User: What is the target?

Model: It is thioredoxin 1-like from the fish Antennarius striatus, possibly a single domain of that protein.

User: Where does the nanobody sit on it? Here are the sequences.

Target: MSSSGEVIVIHSEEEFKTKVLQSSSLVIVDFYAEWCGPCRQFSPVLRKAGKMFKDDVVIVKVDIDEVSTLADTYSVRSIPTVIVFQDGQIVERKEGAMPEQALTAFIQTRIGKK

Starting nanobody: EVQLVESGGGLVQPGGSLRLSCTTSTSLSSLSLVGWYRQAPGKQRELVASIPSDGTTNYADSMKGRFTISRDNARNTVFLEMNNLTTEDTAVYYCNAYKLVGGTRLVSYWGQGTQVTVSS

This is the structural model for those sequences.
């Protein structure tokens, strides 16, 4: 199976449970859709962050059309939306695409508190 | 805020047809995407068809040939024509739209849903 060294794309609630809720890592979850322009602009920023912080965070993407129950569960009303999980609990939430510098600072703040 | 109002649902016999309407409170051209989703009992909500402000309509593979999405910009209304209905088409049908906000995100709006029941 391909390495998730950058970004993991999940396709079901079961994968979300194992890859996000049951993870002991800091998990950054991006809710997106393929037709979403701002999401497409944000995707390369996420991939770069996945490489830069591969030892500290796991980056996960959820397609809101493929797993719509997750969008409902987490009240995702705009895309892209980032929700950060630690030990199965939400610790941060941010709506809208971010430029690289903003995402880097966002992640560094969470890592630095360790 | 964008308000979406669905109409046209109801009870229909197998093989029948229905036309659903979704009227939006703002210009269709100001919305990046308007579409129809449905949710049957015990199932995940699924895309039926969508129509972007510019671009090609999109249909779920299982609906092609039976369902047609169209729009009337003058009336701010998107239509879903459903033909040759079967009991498997029984669901609540939702109108959904996305609007670009701040150049950074698409915000979704949902209608209340309209019930379609296919039963003899």
């Amino acid at each position: 199976m391909s390495s998730s060294g950058e970004v993991i794309v999940i396709h079901s609630e079961e994968e979300f449970k194992t890859k996000v809720l049951q993870s002991s890592s800091l998990v950054i979850v991006d809710f997106y859709a393929e037709w979403c322009g701002p999401c497409r602009q944000f995707s390369p920023v996420l991939r770069k962050a996945g490489k830069m912080f591969k030892d500290d965070v796991v980056i996960v993407k959820v397609d809101i059309d493929e797993v719509s129950t997750l969008a409902d569960t987490y009240s995702v009303r705009s895309i892209p939306t980032v929700i950060v999980f630690q030990d199965g609990q939400i610790v941060e939430r941010k709506e809208g695409a971010m430029p690289e510098q903003a995402l880097t600072a966002f992640i560094q703040t969470r890592i630095g508190k360790k | 805020e964008v308000q979406l109002v669905e109409s046209g649902g109801g009870l229909v016999q197998p093989g029948g047809s229905l036309r659903l309407s979704c009227t939006t409170s703002t210009s269709l051209s100001s919305l990046s995407l308007v579409g129809w989703y449905r949710q049957a009992p015990g199932k995940q909500r699924e895309l039926v068809a969508s129509i972007p402000s510019d671009g090609t309509t999109n249909y779920a593979d299982s609906m092609k040939g039976r369902f047609t999405i169209s729009r009337d910009n003058a009336r701010n209304t998107v239509f879903l024509e459903m033909n040759n209905l079967t009991t498997e088409d029984t669901a609540v049908y939702y109108c959904n739209a996305y609007k670009l906000v701040g150049g950074t995100r698409l915000v979704s709006y949902w209608g209340q849903g309209t019930q379609v029941t296919v039963s003899s």

Model: Its CDR3 loop lies along the target's W35, C36 and P38 and the stretches R77 to I79 and E95 to A97, while its framework meets the region from D65 to D72. Numbering is sequential along each chain, with no antibody scheme. All structures and binding outcomes here are predictions, untested by experiment.

User: The first step changes Y to F at position 98 and R to Y at position 105, both in CDR3. What happens?

Model: Predicted binding is greatly reduced. The binder's Y98 had rested against the target's W35 and I79, and its R105 had a salt bridge to E95. The variant cannot be placed reliably, and the two mutations cannot be separated, so the start remains the running best.

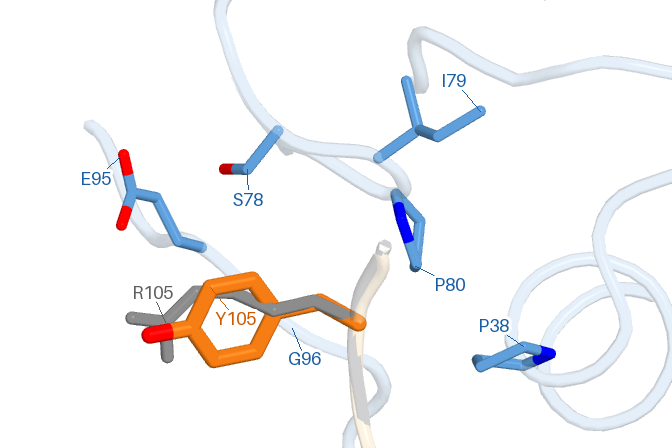
R to Y at position 105 near target S78, E95 and G96, with the old side chain gray, the new one orange and target residues blue. The close-ups each come from a single predicted structure, whose polar contacts are dashed; only those that persist from model to model count as bonds in the text.

User: What about S to V at position 32, in CDR1?

Model: Predicted binding is improved, making this the running best. Serine had no consistent contact, whereas valine grazes the target's W35. A nonpolar group may suit that ring, although the contact is slim and the binder's Y37 and Q44 lose hydrogen bonds to the target.

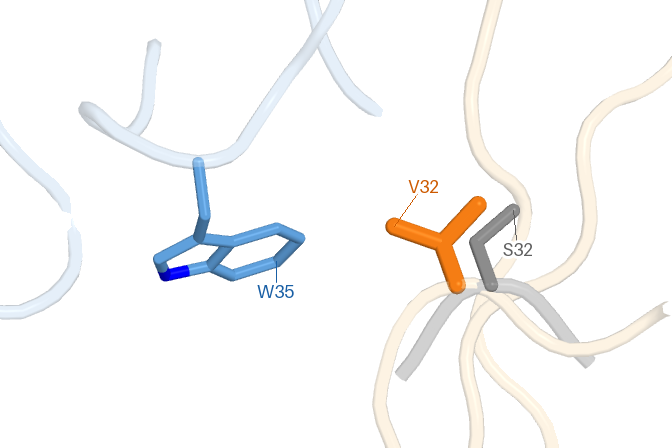
S to V at position 32, with target W35.

User: And Y to R at position 98?

Model: Predicted binding is sharply reduced. Tyrosine lay against the target's W35, and with arginine no dependable pose emerges. A flexible, charged chain is probably a poor substitute for a ring there.

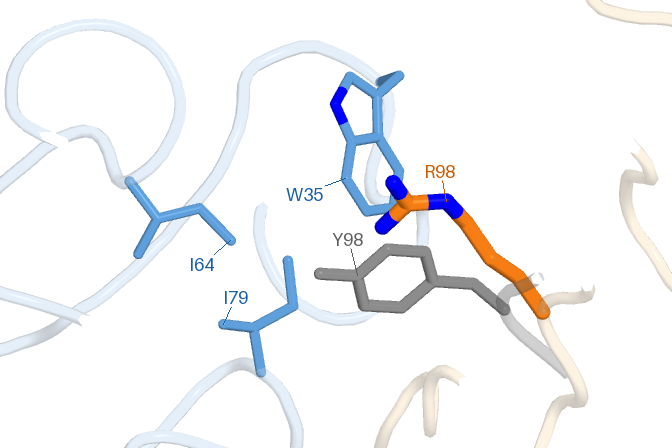
Y to R at position 98, with target W35, I64 and I79.

User: How about V to E at position 32 with T to A at position 104, in CDR3?

Model: The pair leaves predicted binding much reduced. Glutamate gives up the light touch on the target's W35. Alanine keeps the backbone hydrogen bond to A97 but loses threonine's packing on G96, and the binder's L106 comes away from P38. Either mutation could be responsible.

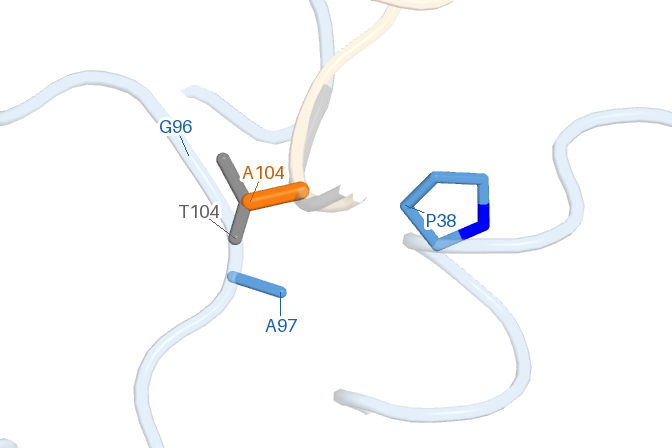
T to A at position 104, with target P38, G96 and A97.

User: What does L to I at position 33, in CDR1, do?

Model: Predicted binding is improved, and isoleucine joins V32 in the running best. Both side chains pack against the target's W35, and the binder's R105 actually loses its packing on E95, so the contacts don't explain the gain.

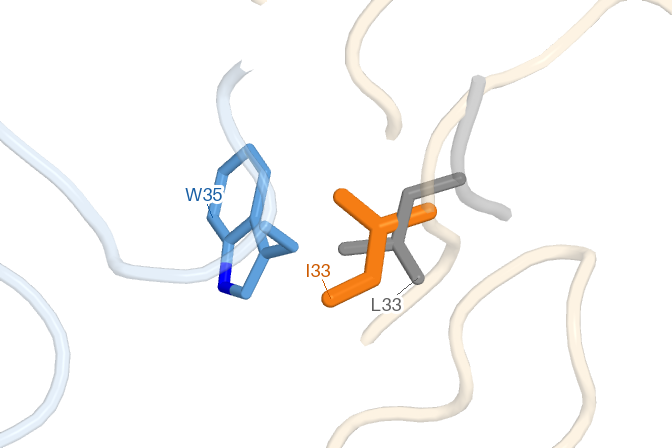
L to I at position 33, with target W35.

User: And R to M at position 105?

Model: Predicted binding is essentially unchanged, so the running best stands. Methionine lies against the target's E95 and G96, giving up the S78 contact and the salt bridge to E95, while the binder's Q44 and R45 gain hydrogen bonds. The salt bridge appears dispensable.

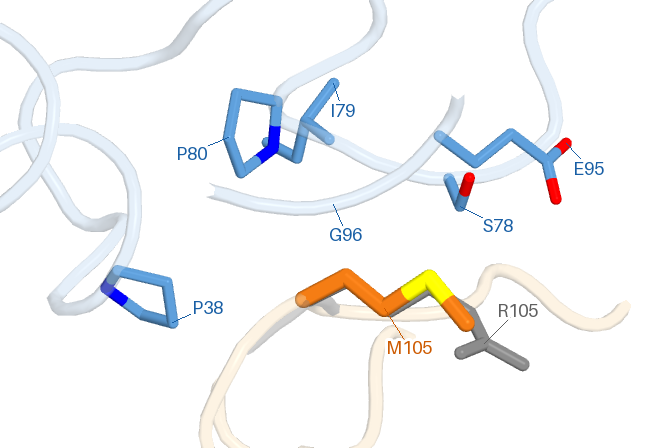
R to M at position 105, with target S78, E95 and G96.

User: What comes of I to A at position 33 with R to Q at position 105?

Model: Predicted binding is improved, and both mutations enter the running best. Alanine still touches the target's W35. Glutamine keeps the packing on S78 and G96, trading the E95 salt bridge for a hydrogen bond to S78. The binder's P52 now reaches W35, and its Q44 and R45 gain contacts with D72. A smaller residue 33 may let the loops close around the tryptophan, but neither mutation can be credited alone.

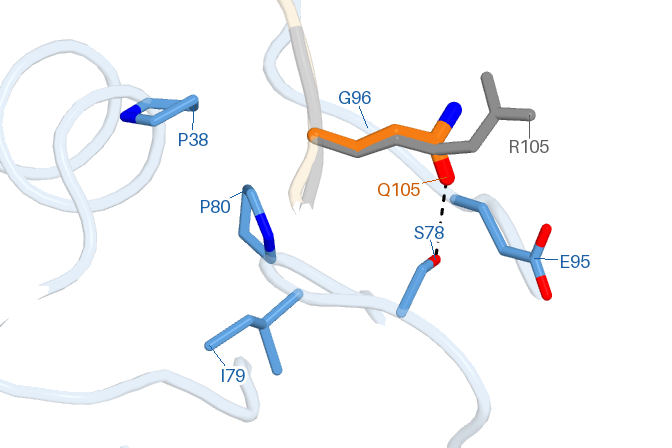
R to Q at position 105, with target S78, E95 and G96.

User: What about V to I at position 32 with L to F at position 106, in CDR3?

Model: Here predicted binding is heavily reduced. Isoleucine packs on the target's W35, as valine now does. Leucine had fitted against W35, C36, P38 and I79; phenylalanine loses the I79 packing, though the backbone hydrogen bond to it survives. The ring may fit poorly, but this step doesn't isolate it.

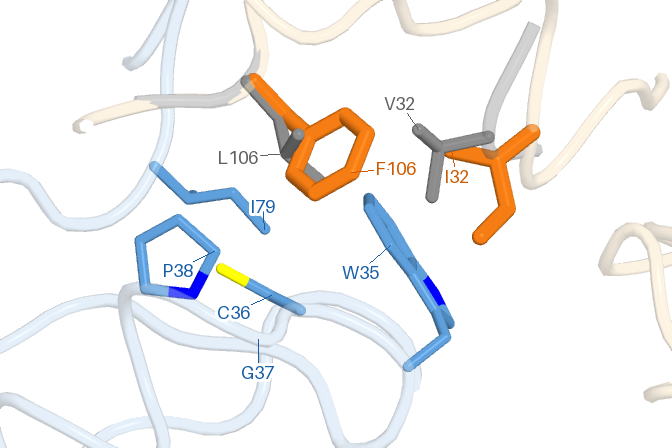
L to F at position 106 and V to I at position 32, with target W35, C36, P38 and I79.

User: And P to I at position 52, in CDR2?

Model: Predicted binding stays about level, and the running best keeps proline. Each residue leans on the target's W35, so either nonpolar shape seems adequate.

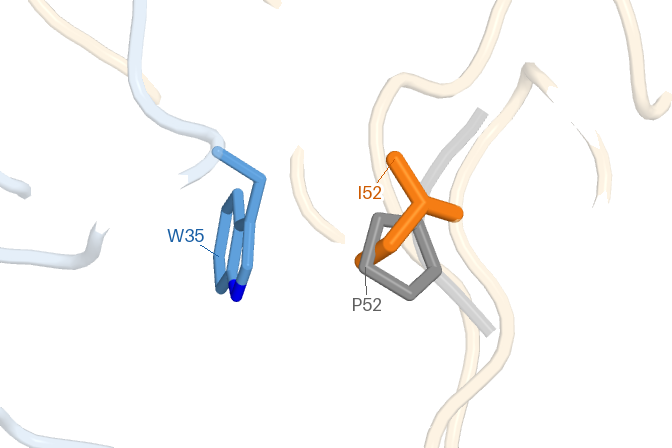
P to I at position 52, with target W35.

User: How does Y to K at position 98 fare?

Model: Predicted binding is steeply reduced. In the running best, tyrosine contacts the target's W35, I64 and I79, and the lysine variant has no trustworthy pose. That nonpolar patch likely offers little to offset a buried charge.

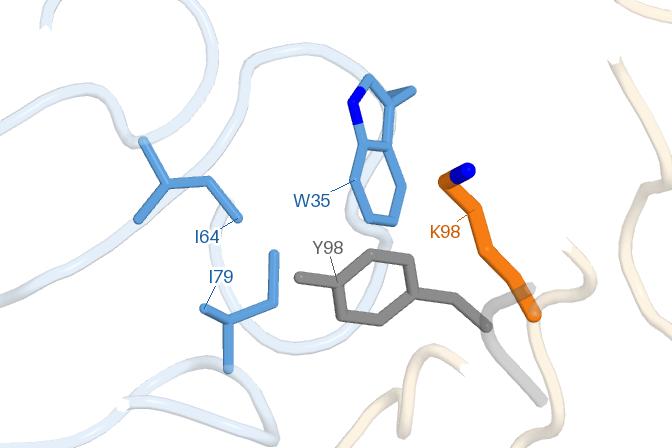
Y to K at position 98, with target W35, I64 and I79.

User: And Y to D at position 98?

Model: Predicted binding is again greatly reduced, with no reliable placement. Aspartate is short and charged, presumably unable to cover the same target patch. Neither sign of charge is tolerated.

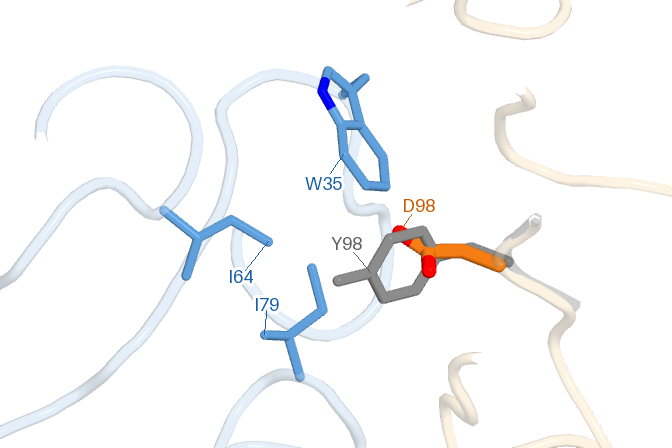
Y to D at position 98, laid onto the earlier design's pose, with target W35, I64 and I79.

User: What about A to P at position 33 with P to R at position 52?

Model: Predicted binding is reduced. Both positions still touch the target's W35, and the binder's V107 gains contact with S78. However, its L106 loses packing on P38 and I79, and its Q44 on D72. Either mutation might be shifting how the nanobody sits.

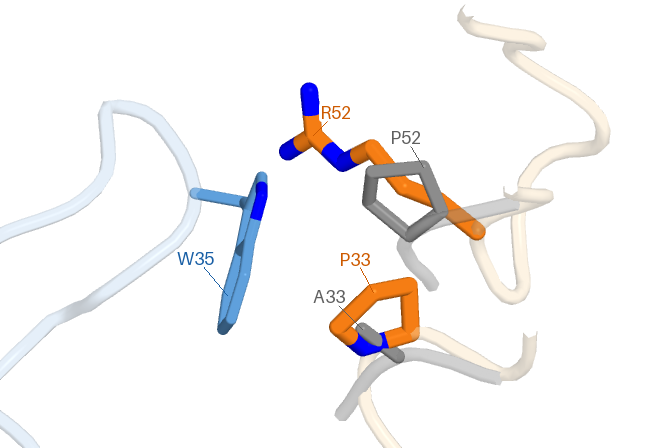
A to P at position 33 and P to R at position 52, with target W35.

User: And G to D at position 103, in CDR3?

Model: Predicted binding is about the same, so glycine stays. It only brushes the target's P38 and Q41, and aspartate brushes P38 alone. The position seems peripheral enough to accept a charge.

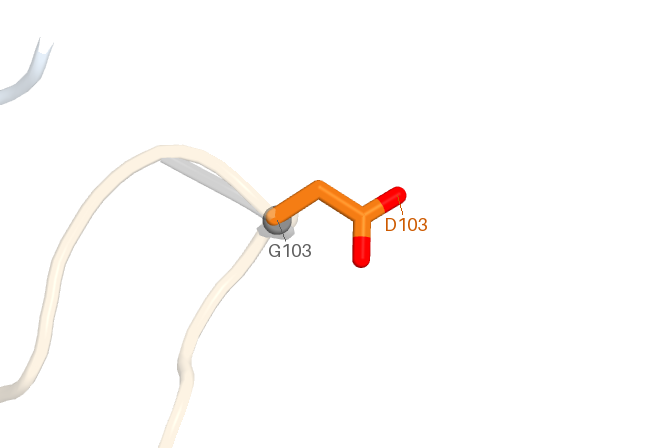
G to D at position 103, with no target residue close enough to draw.

User: What happens with Y to A at position 98?

Model: Predicted binding is strongly reduced, and no convincing pose is found. Alanine adds no charge, which suggests that losing tyrosine's broad contact with the target's W35, I64 and I79 is damaging in itself.

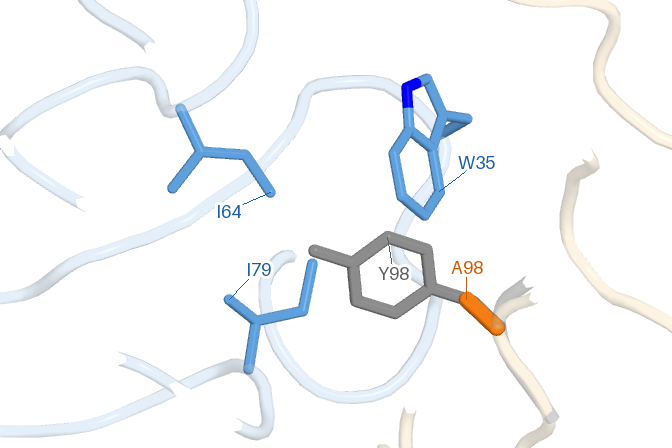
Y to A at position 98, laid onto the earlier design's pose, with target W35, I64 and I79.

User: How about P to I at position 52 with L to F at position 106?

Model: Predicted binding is reduced by a wide margin. Isoleucine keeps the contact with the target's W35, but phenylalanine again loses leucine's packing on I79, and this time the binder's Y98 loses it too. Since the position 52 mutation alone was neutral, phenylalanine is the likely cause, perhaps because its rigid ring cannot nestle where leucine does.

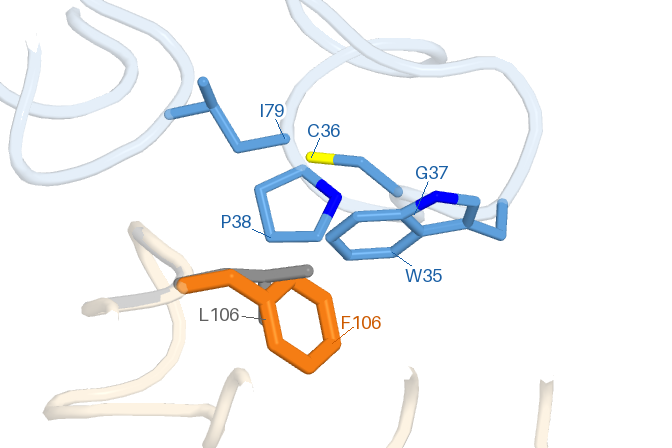
L to F at position 106, with target W35, C36, P38 and I79.

User: And N to R at position 58, in CDR2?

Model: Predicted binding is effectively unchanged, so asparagine remains. Its hydrogen bond to the target's D65 becomes a salt bridge, and arginine also reaches W35. The cost of ordering and desolvating a long charged chain may cancel those gains.

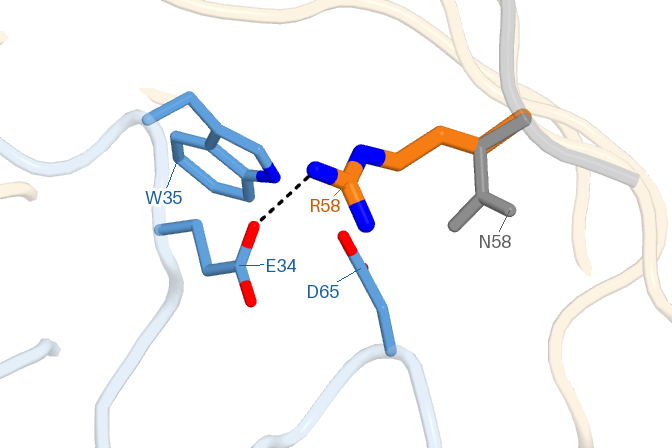
N to R at position 58, with target E34, W35 and D65.

User: What does G to S at position 103 do?

Model: Predicted binding holds roughly steady, as does the running best. Like aspartate, serine skims the target's P38 and drops the faint Q41 contact, consistent with a position at the rim.

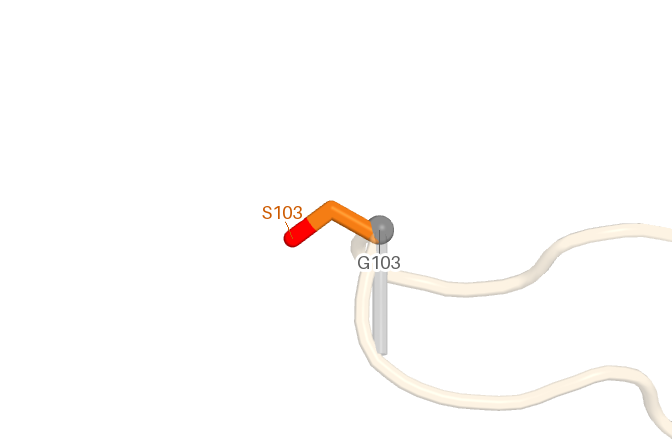
G to S at position 103, with no target residue near enough to show.

User: And S to M at position 108, in CDR3?

Model: Predicted binding is greatly reduced. Methionine packs against the target's I64, V76, R77 and S78 and keeps the backbone pairing with R77, but loses serine's side-chain hydrogen bond to that residue's backbone. The framework contacts also move, leaving D72 and T73 for D65, E66 and S68. The added bulk may push the nanobody out of position.

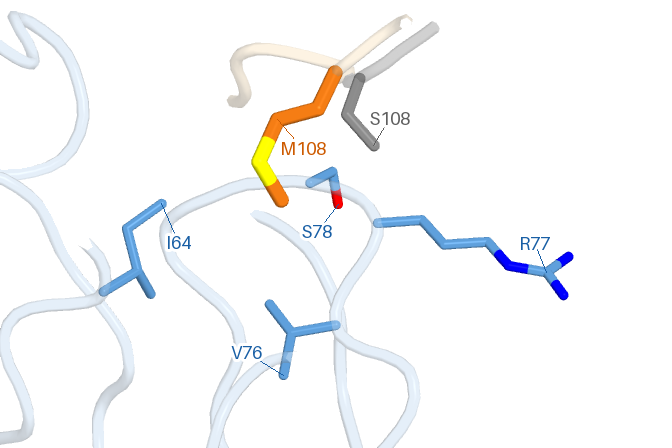
S to M at position 108, with target I64, V76, R77 and S78.

User: What about L to I at position 100, in CDR3?

Model: Predicted binding is sharply reduced. Leucine sits against the target's P38, which isoleucine hardly reaches, and the binder's Q44 loses its packing on D72. Branching closer to the backbone probably gives the wrong shape for this contact.

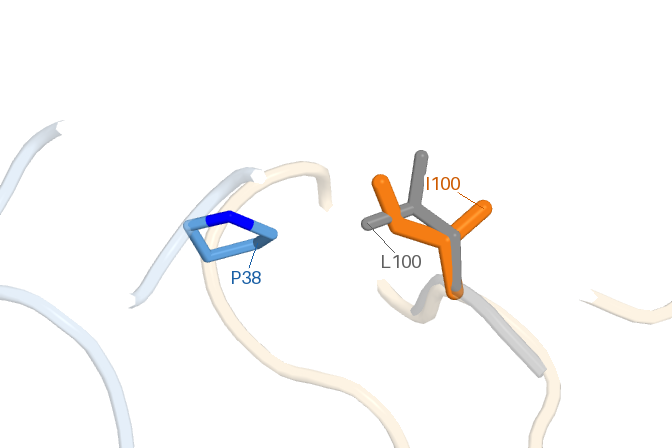
L to I at position 100, with target P38.

User: Which design is best overall?

Model: It is the one carrying S to V at position 32, L to A at position 33 (by way of I) and R to Q at position 105. Its predicted binding is greatly improved over the start, and its interface is modelled with confidence.

Final nanobody: EVQLVESGGGLVQPGGSLRLSCTTSTSLSSLVAVGWYRQAPGKQRELVASIPSDGTTNYADSMKGRFTISRDNARNTVFLEMNNLTTEDTAVYYCNAYKLVGGTQLVSYWGQGTQVTVSS

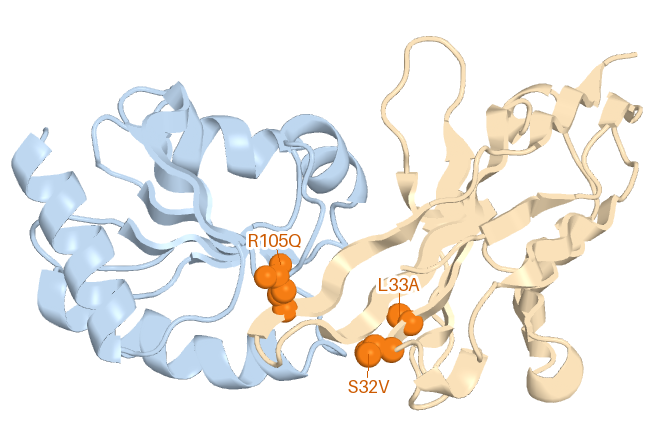
The whole final complex, with the target pale blue, the binder pale orange and side chains that differ from the start as orange spheres.

User: So what does this target want from a binder?

Model: The predictions favor a close, mostly nonpolar fit around the target's W35, P38 and I79. The binder's Y98 covers W35, I64 and I79, its L106 fits against W35, C36, P38 and I79, and its L100 rests on P38. Its V32, A33 and P52 surround W35 with modest nonpolar side chains.

Backbone hydrogen bonds hold CDR3 in place, from the binder's T104, L106 and S108 to the target's A97, I79 and R77, and a small polar side chain is favored at 108. The binder's Q105 bonds to S78, while its Q44, R45, L47 and N58 engage the target between D65 and T73. Salt bridges from positions 58 and 105 show no clear predicted advantage, and position 103 accepts either small polar residue tried.

The predictions argue against charge or alanine at binder position 98, phenylalanine at 106, isoleucine at 100 and methionine at 108. Phenylalanine at 98, tyrosine at 105, glutamate or isoleucine at 32, alanine at 104, proline at 33 and arginine at 52 appear only in pairs with reduced predicted binding, so their separate effects remain uncertain.